Interviewer: How does a small helical protein grip a surface where greasy side chains lie among charged and polar ones? That is the problem posed by this site on the Rho-GAP domain of rat unconventional myosin-IXa.

The target sequence is VELSRLTSEDRAVPLVVEKLINYIEMHGLYTEGIYRKSGSTNKIKELRQGLDTDAESVNLDDYNIHVIASVFKQWLRDLPNPLMTFELYEEFLRAMGLQERKETIRGVYSVIDQLSRTHLSTLERLIFHLVRIALQEDTNRMSANALAIVFAPCILRCPDTTDPLQSVQDISKTTTCVELIVVEQMNKY

The starting binder, with 65 residues, is QRRRRNRELKRELKELFKRFADIFDDEDDDELKEFFQKFLQSDEDPDEYTLLYMIKKLRKALERL

This is the structural model for those sequences.
Amino acid sequence: VELSRLTSEDRAVPLVVEKLINYIEMHGLYTEGIYRKSGSTNKIKELRQGLDTDAESVNLDDYNIHVIASVFKQWLRDLPNPLMTFELYEEFLRAMGLQERKETIRGVYSVIDQLSRTHLSTLERLIFHLVRIALQEDTNRMSANALAIVFAPCILRCPDTTDPLQSVQDISKTTTCVELIVVEQMNKY
Amino acid sequence: QRRRRNRELKRELKELFKRFADIFDDEDDDELKEFFQKFLQSDEDPDEYTLLYMIKKLRKALERL
């Protein structure tokens, strides 16, 4: 289901996103390997189906935290148009090719400003969440780099099959782009 | 020219794997890490086919995360 169908004028961020993030921030902020460790495949399928049927009725207490984190990553990965969108993918990568860090940061944020309201608000919620996780790295062992490695494939995806030889550079650029955003927001705290 | 590009791509892949290696800490990832270590330690100039194979394996591993 497209992100825009899960939001409205009165709800900028999908209920599922808020529900999962709120739970993880309350119960998983200090969990070692949060977002890196996997949950049970069967439990992931079960929770995913429950959220798709009726998100409000799902009791997240029935699932361990790694299942919940895995479901959230999968939910992001399965968006028909990824959170940072196919349309802006090449612009993000172009910004990452700029030579100076200041220019790269300005370029990335200029591209972020082109996102629709629903994509922008949801990305902001996610980035603040990742910052809160990264700030507890001493306990949970998840740096901004580690979170970027995990989340870049979920939210900054190529629309079509790319040249496999160019893929190494794209993997590095998309990961560094997400890391840059997290680090820049960490510096404001 | 193609050989130089392939050497540069191997260098980039090596740096990428170093950055990503700590994320792959499951027992199922041991074979992947050993495979990459052997490839990256080789002094041989890589051909394009080998590079494509290594990239495909890395992408598949990232999808499991």

Designer: Every structure and outcome here is computed, with no binding ever measured. Replaced residues always belong to the binder, and the partners they touch belong to the target. Each variant is compared with the parent sequence, the best design so far.

Interviewer: Take valine in place of Phe20 and glutamine in place of Asp25. Phe20, in the first helix, rests against Ile149, Ile171 and Thr175, while Asp25, in a loop, forms a salt bridge with Arg36. Is this variant a stronger binder?

Designer: Yes, it is predicted to be stronger, and it becomes the parent sequence. Val20 keeps only Ile149, and Gln25 hydrogen-bonds to Arg36 and lies against it. A smaller side chain may seat the helix better, but either replacement could be responsible.

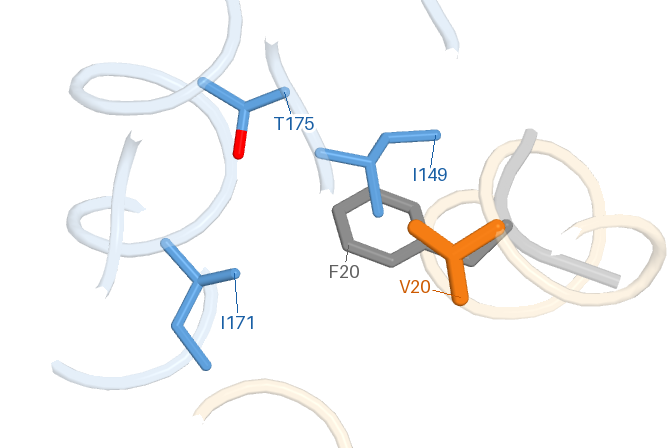
Valine in place of Phe20 near Ile149, Ile171 and Thr175, with the old side chain gray, the new one orange and target residues blue. Dashes in these pictures mark polar contacts in a single prediction; some don't hold up in repeat predictions, and the text doesn't count them.

Interviewer: Next come tyrosine in place of Asp26 and alanine in place of Leu65, both in loops. Asp26 grazes Ser38; Leu65 touches Val150 and hydrogen-bonds to Lys73 through its backbone. Does this sacrifice binding strength?

Designer: Yes, predicted strength falls sharply. Tyr26 bonds to Glu32 and meets Arg36 and Lys37, but the binder's Gln25 loses Arg36. Ala65 keeps the backbone bond without reaching Val150. The new contacts apparently fail to repay those losses.

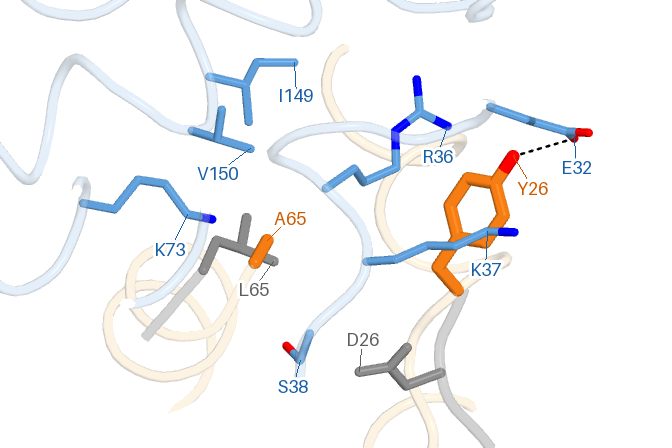
Alanine in place of Leu65 and tyrosine in place of Asp26, with target residues including Glu32, Arg36, Lys73 and Val150.

Interviewer: In the first helix, Arg19 hydrogen-bonds to Asn145 and Thr176, touches Thr175 and pairs with Glu179. Ile23 nestles against Arg36, Ala146, Ile149 and Val150. What do valine in place of Arg19 and proline in place of Ile23 do?

Designer: They greatly weaken predicted binding, leaving no reliable placement on the target. Valine cannot make arginine's polar bonds, and proline tends to disrupt helices, so both are suspects.

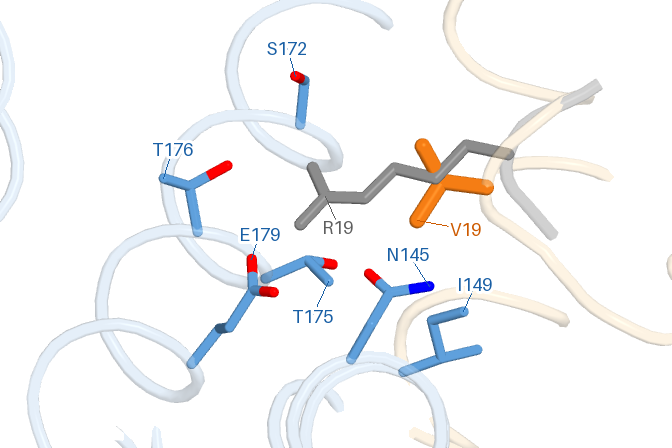
Valine in place of Arg19, laid onto the parent's pose near Asn145, Thr176 and Glu179.

Interviewer: Leu13, in the same helix, only brushes Val168. Is valine in place of Leu13 likely to make the binder stickier?

Designer: No, it is predicted to be less sticky. Val13 does settle against Val168, but the binder's Ile23 loses Val150 and its Gln25 loses Arg36, which pairs with Asp26 instead. Valine suits helices less well than leucine and may shift this one.

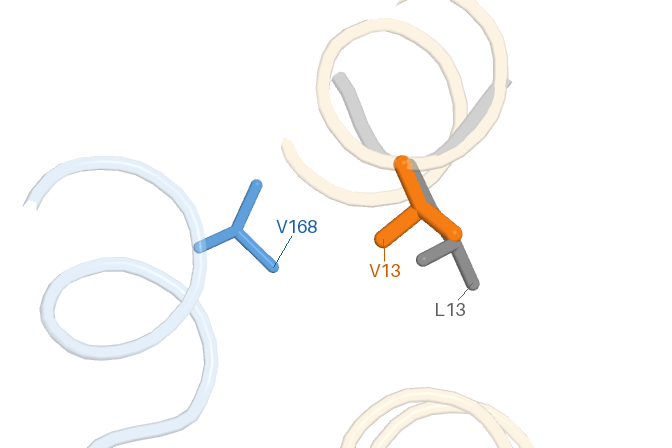
Valine in place of Leu13, beside Val168.

Interviewer: Consider proline in place of Leu13 with phenylalanine in place of Asp26, residues that just skim Val168 and Ser38 respectively. Is that a stronger binder?

Designer: No, it is predicted to be far weaker, with no trustworthy docking. Proline lacks the backbone hydrogen that a helix needs, though the phenylalanine may contribute too.

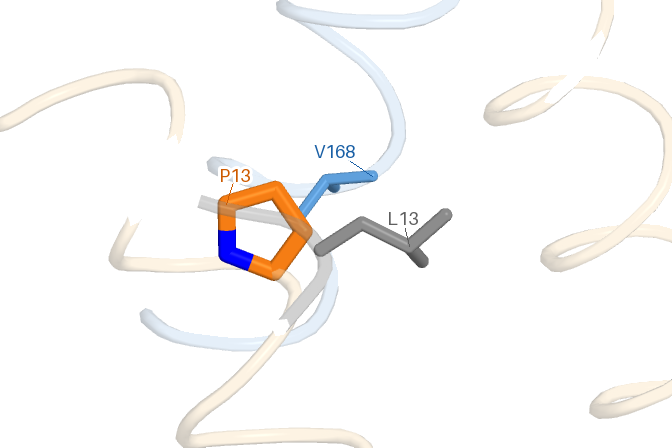
Proline in place of Leu13, beside Val168.

Interviewer: Glu8, in the first helix, grazes Leu165. Leu62, in the third, lightly touches Ile149, Pro153 and Ile171. Do alanine in place of Glu8 and tyrosine in place of Leu62 sacrifice strength?

Designer: Yes, heavily in the prediction, and the binder's position becomes uncertain. Tyrosine's bulky, polar-tipped ring may not fit that greasy patch, but its effect is not isolated.

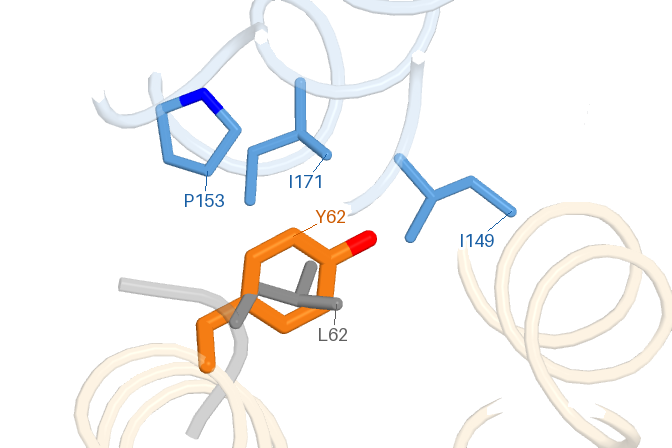
Tyrosine in place of Leu62, near Ile149, Pro153 and Ile171.

Interviewer: Leu16 sits on Val168 and Ile171, and Ile23 on the patch around Ile149. What do asparagine in place of Leu16 and tyrosine in place of Ile23 do?

Designer: They weaken computed binding severely, and no convincing complex emerges. Asparagine brings a polar amide to a hydrophobic surface, while tyrosine may crowd its neighbors.

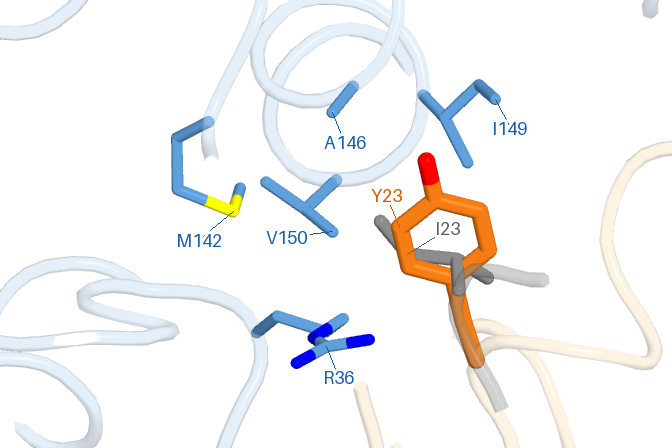
Tyrosine in place of Ile23, among Arg36, Met142, Ala146, Ile149 and Val150.

Interviewer: Arg5, in the first helix, has no lasting partner; Ile55, in the third, touches Pro164 and Val168. Are tyrosine in place of Arg5 and valine in place of Ile55 likely to add stickiness?

Designer: Yes, the variant is predicted to be stickier and becomes the parent sequence. Tyr5 lies against Leu165 and hydrogen-bonds to its backbone and to Asp163. Val55 keeps the old partners, and the binder's Arg19 gains a bond to Ser172's backbone. A ring with a hydroxyl plausibly suits this mixed surface, though valine may share the credit.

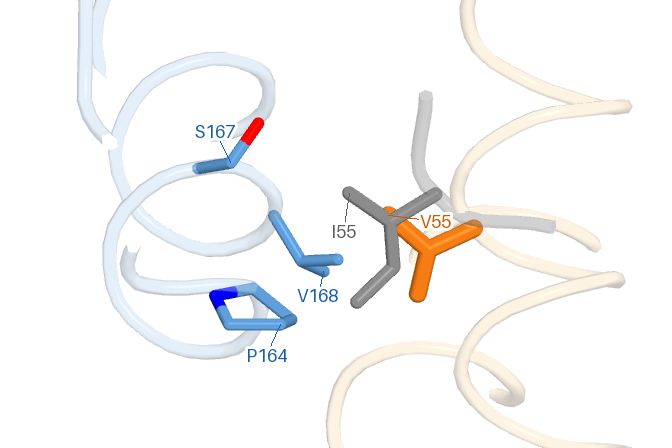
Valine in place of Ile55, near Pro164, Ser167 and Val168.

Interviewer: Now take histidine in place of that Tyr5, and serine in place of Glu12, which touches Leu165 and Gln169 from the first helix. Is this a stronger binder?

Designer: No, it is modelled as weaker. His5 retains contact with Leu165 but loses the hydrogen bonds, and Ser12 scarcely reaches Leu165 and Val168. Both side chains may be too short.

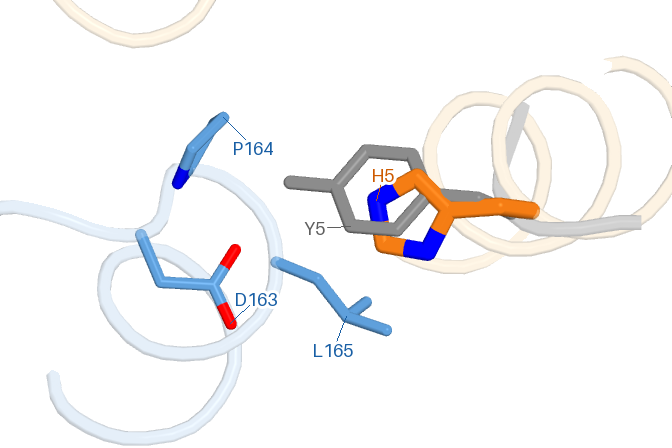
Histidine in place of Tyr5, near Asp163, Pro164 and Leu165.

Interviewer: Leu9, in the first helix, covers Pro164 and Leu165, while Arg19 holds its polar network around Glu179. Do arginine in place of Leu9 and methionine in place of Arg19 sacrifice strength?

Designer: Yes, the predicted loss is large, with no dependable binding arrangement. The pair puts charge against a greasy patch and removes it beside an acid, and either could be costly.

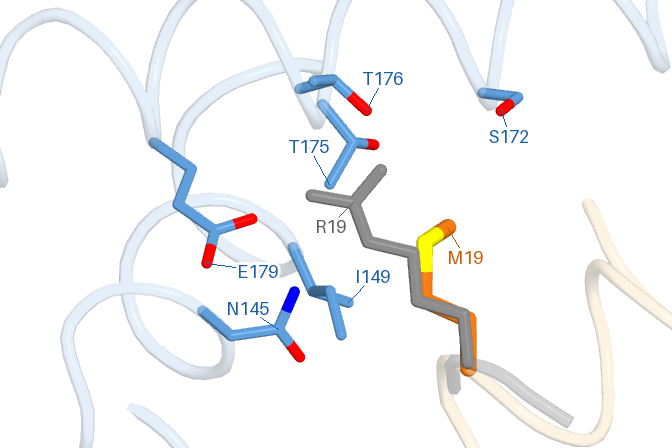
Methionine in place of Arg19, near Asn145, Thr176 and Glu179.

Interviewer: Tyr5 bonds to Asp163 and Leu165, and Gln25 to Arg36. What do glycine in place of Tyr5 and arginine in place of Gln25 do?

Designer: They weaken predicted binding greatly. Neither new residue holds a partner. Glycine has no side chain to offer, and Arg25 may be repelled by the target's Arg36.

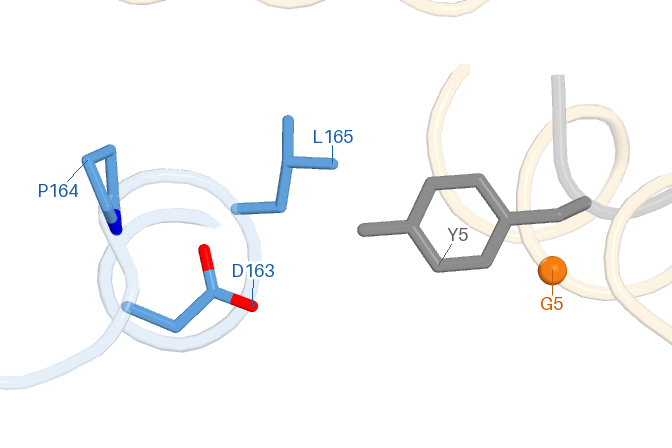
Glycine in place of Tyr5, near Asp163, Pro164 and Leu165.

Interviewer: Is glutamine in place of Arg19, on its own, likely to be stickier? The arginine bonds to Asn145, Ser172, Thr176 and Glu179.

Designer: No, it is expected to be less sticky. Gln19 only skims the area, without the hydrogen bonds or salt bridge. This single replacement suggests that polarity is not enough, and that arginine's reach and charge matter.

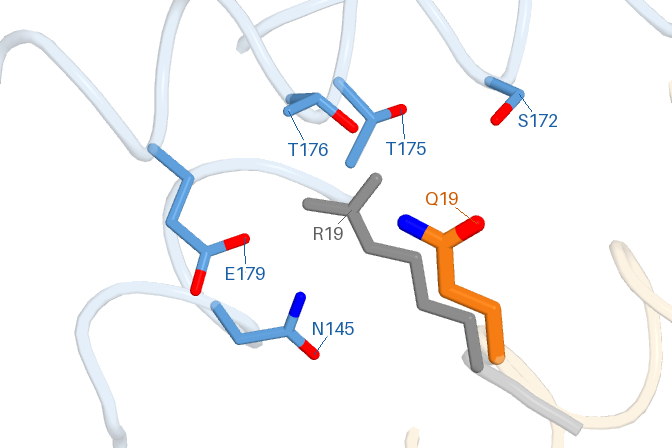
Glutamine in place of Arg19, near Asn145, Ser172, Thr175, Thr176 and Glu179.

Interviewer: Tyr53, in the third helix, has no persistent target contact. Does histidine in place of Tyr53 make a stronger binder?

Designer: No, it is predicted to bind about as well, so the parent sequence stays. His53 also makes no steady contact, which probably explains the tolerance.

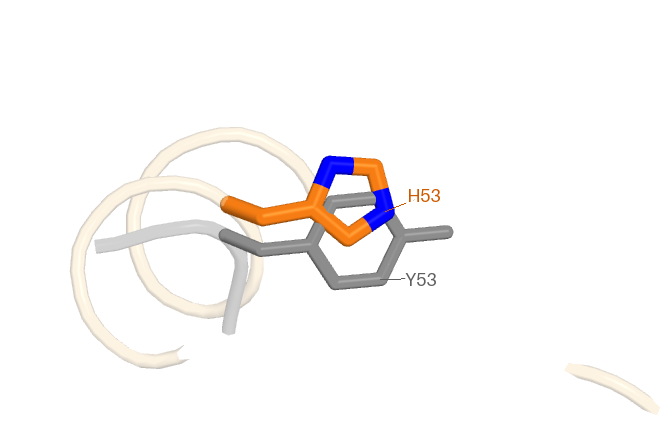
Histidine in place of Tyr53, with no target residue close enough to draw.

Interviewer: Leu9 touches Pro164 and Leu165, and Val20 touches Ile149. Do valine in place of Leu9 and phenylalanine in place of Val20 sacrifice strength?

Designer: Yes, predicted strength drops. Val9 keeps both partners and Phe20 regains Ile171 and Thr175, but the binder's Gln25 loses its bond to Arg36. This fits a preference for a small residue at position 20, without proving it.

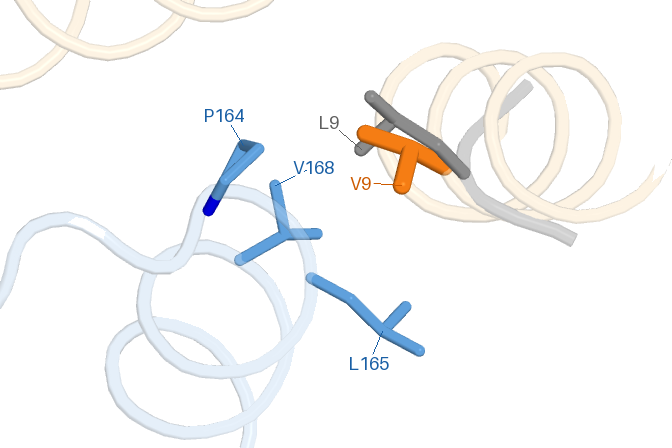
Valine in place of Leu9, near Pro164, Leu165 and Val168.

Interviewer: What about tyrosine in place of Leu16, which rests on Val168 and Ile171, with glutamine in place of Arg19, Glu179's partner? What does that do to binding?

Designer: It weakens modelled binding. Tyr16 meets Ile171 and Ser172 and bonds to Thr175, but Gln19 hardly engages, and the binder's Tyr5 loses its hydrogen bonds. Glutamine alone already lowers the prediction, so we learn only that tyrosine does not rescue it.

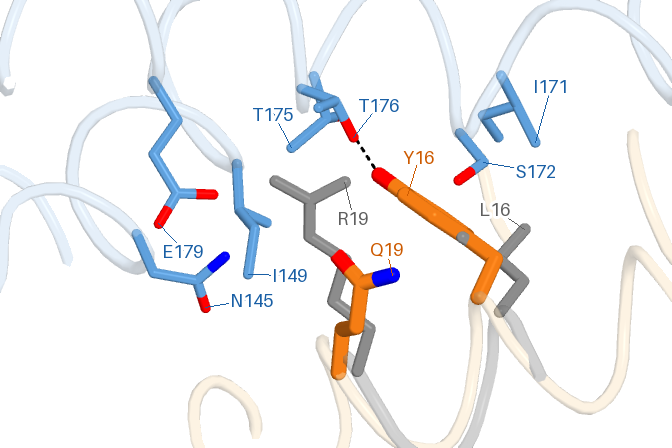
Glutamine in place of Arg19 and tyrosine in place of Leu16, with target residues including Ile171, Ser172, Thr175 and Glu179.

Interviewer: Are methionine in place of Leu9, on Pro164 and Leu165, and isoleucine in place of Val20, on Ile149, likely to add stickiness?

Designer: No, the prediction is less sticky. Both keep their partners, but the binder's Leu16 loses Val168 and its Arg59 loses Ile171. Shape may matter even among hydrophobic side chains.

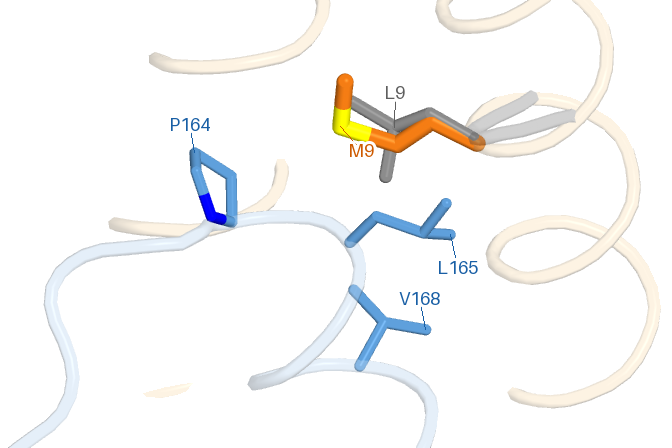
Methionine in place of Leu9, near Pro164, Leu165 and Val168.

Interviewer: Glu8 now lies against Leu165, and Leu16 against Val168 and Ile171. Do lysine in place of Glu8 and proline in place of Leu16 make a stronger binder?

Designer: No, it is predicted to be much weaker, and its placement is unresolved. A mid-helix proline is the likelier cause, though the charge reversal cannot be excluded.

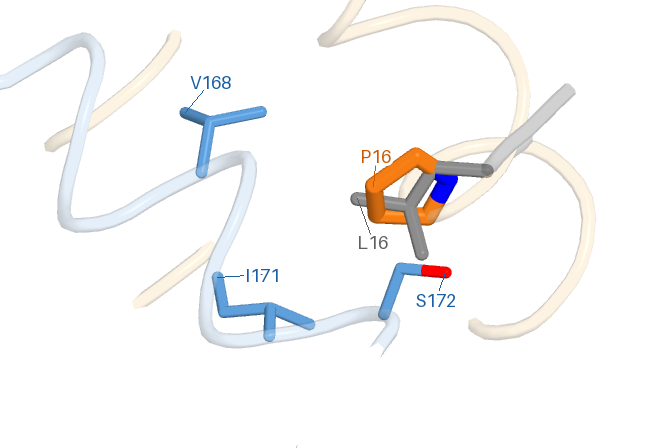
Proline in place of Leu16, near Val168, Ile171 and Ser172.

Interviewer: Leu52, in the third helix, touches Pro164. Does alanine in place of Leu52 sacrifice strength?

Designer: No, predicted strength improves, and this becomes the parent sequence. Ala52 still touches Pro164, while the binder's Glu12 loses Gln169 and its Arg19 lies less snugly on Thr176. The contacts do not explain the gain.

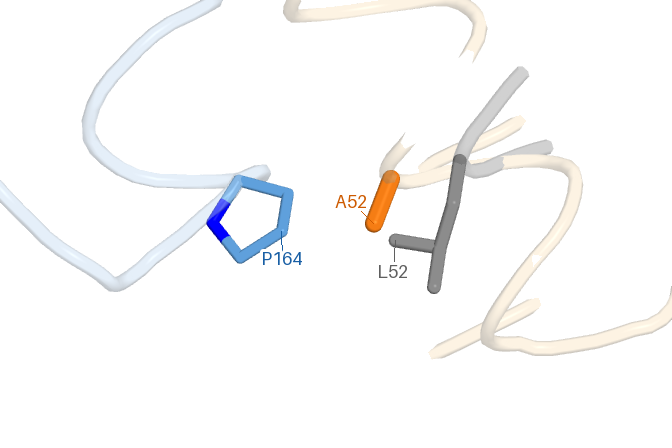
Alanine in place of Leu52, beside Pro164.

Interviewer: Which design comes out best overall?

Designer: That one, carrying Tyr5, Val20, Gln25, Ala52 and Val55. Its interface is modelled with confidence, and its predicted binding is far better than at the start.

Its sequence is QRRRYNRELKRELKELFKRVADIFQDEDDDELKEFFQKFLQSDEDPDEYTLAYMVKKLRKALERL

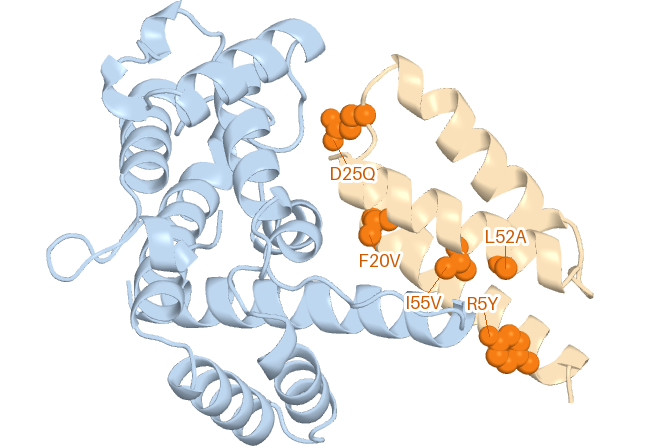
The final complex, with the target pale blue, the binder pale orange and side chains that differ from the start as orange spheres.

Interviewer: What does this target want from a binder?

Designer: The predictions favor a hydrophobic helical face: Leu9 on the target's Pro164 and Leu165, Leu16 on Val168 and Ile171, and Val20 and Ile23 around Ile149. From the third helix, compact Ala52 and Val55 suit Pro164, and the terminal Leu65 covers Val150.

Around that face, they favor long, charged Arg19 reaching the target's Asn145, Thr176 and Glu179, Tyr5 bonding to Asp163 and Leu165, and neutral Gln25 beside Arg36. They argue against losing Arg19 or shortening Leu13. Less certainly, since these replacements come in pairs, they disfavor prolines in the first helix, polar residues on the greasy face, aromatics at binder positions 23, 26 and 62, and positive charge facing the target's Arg36.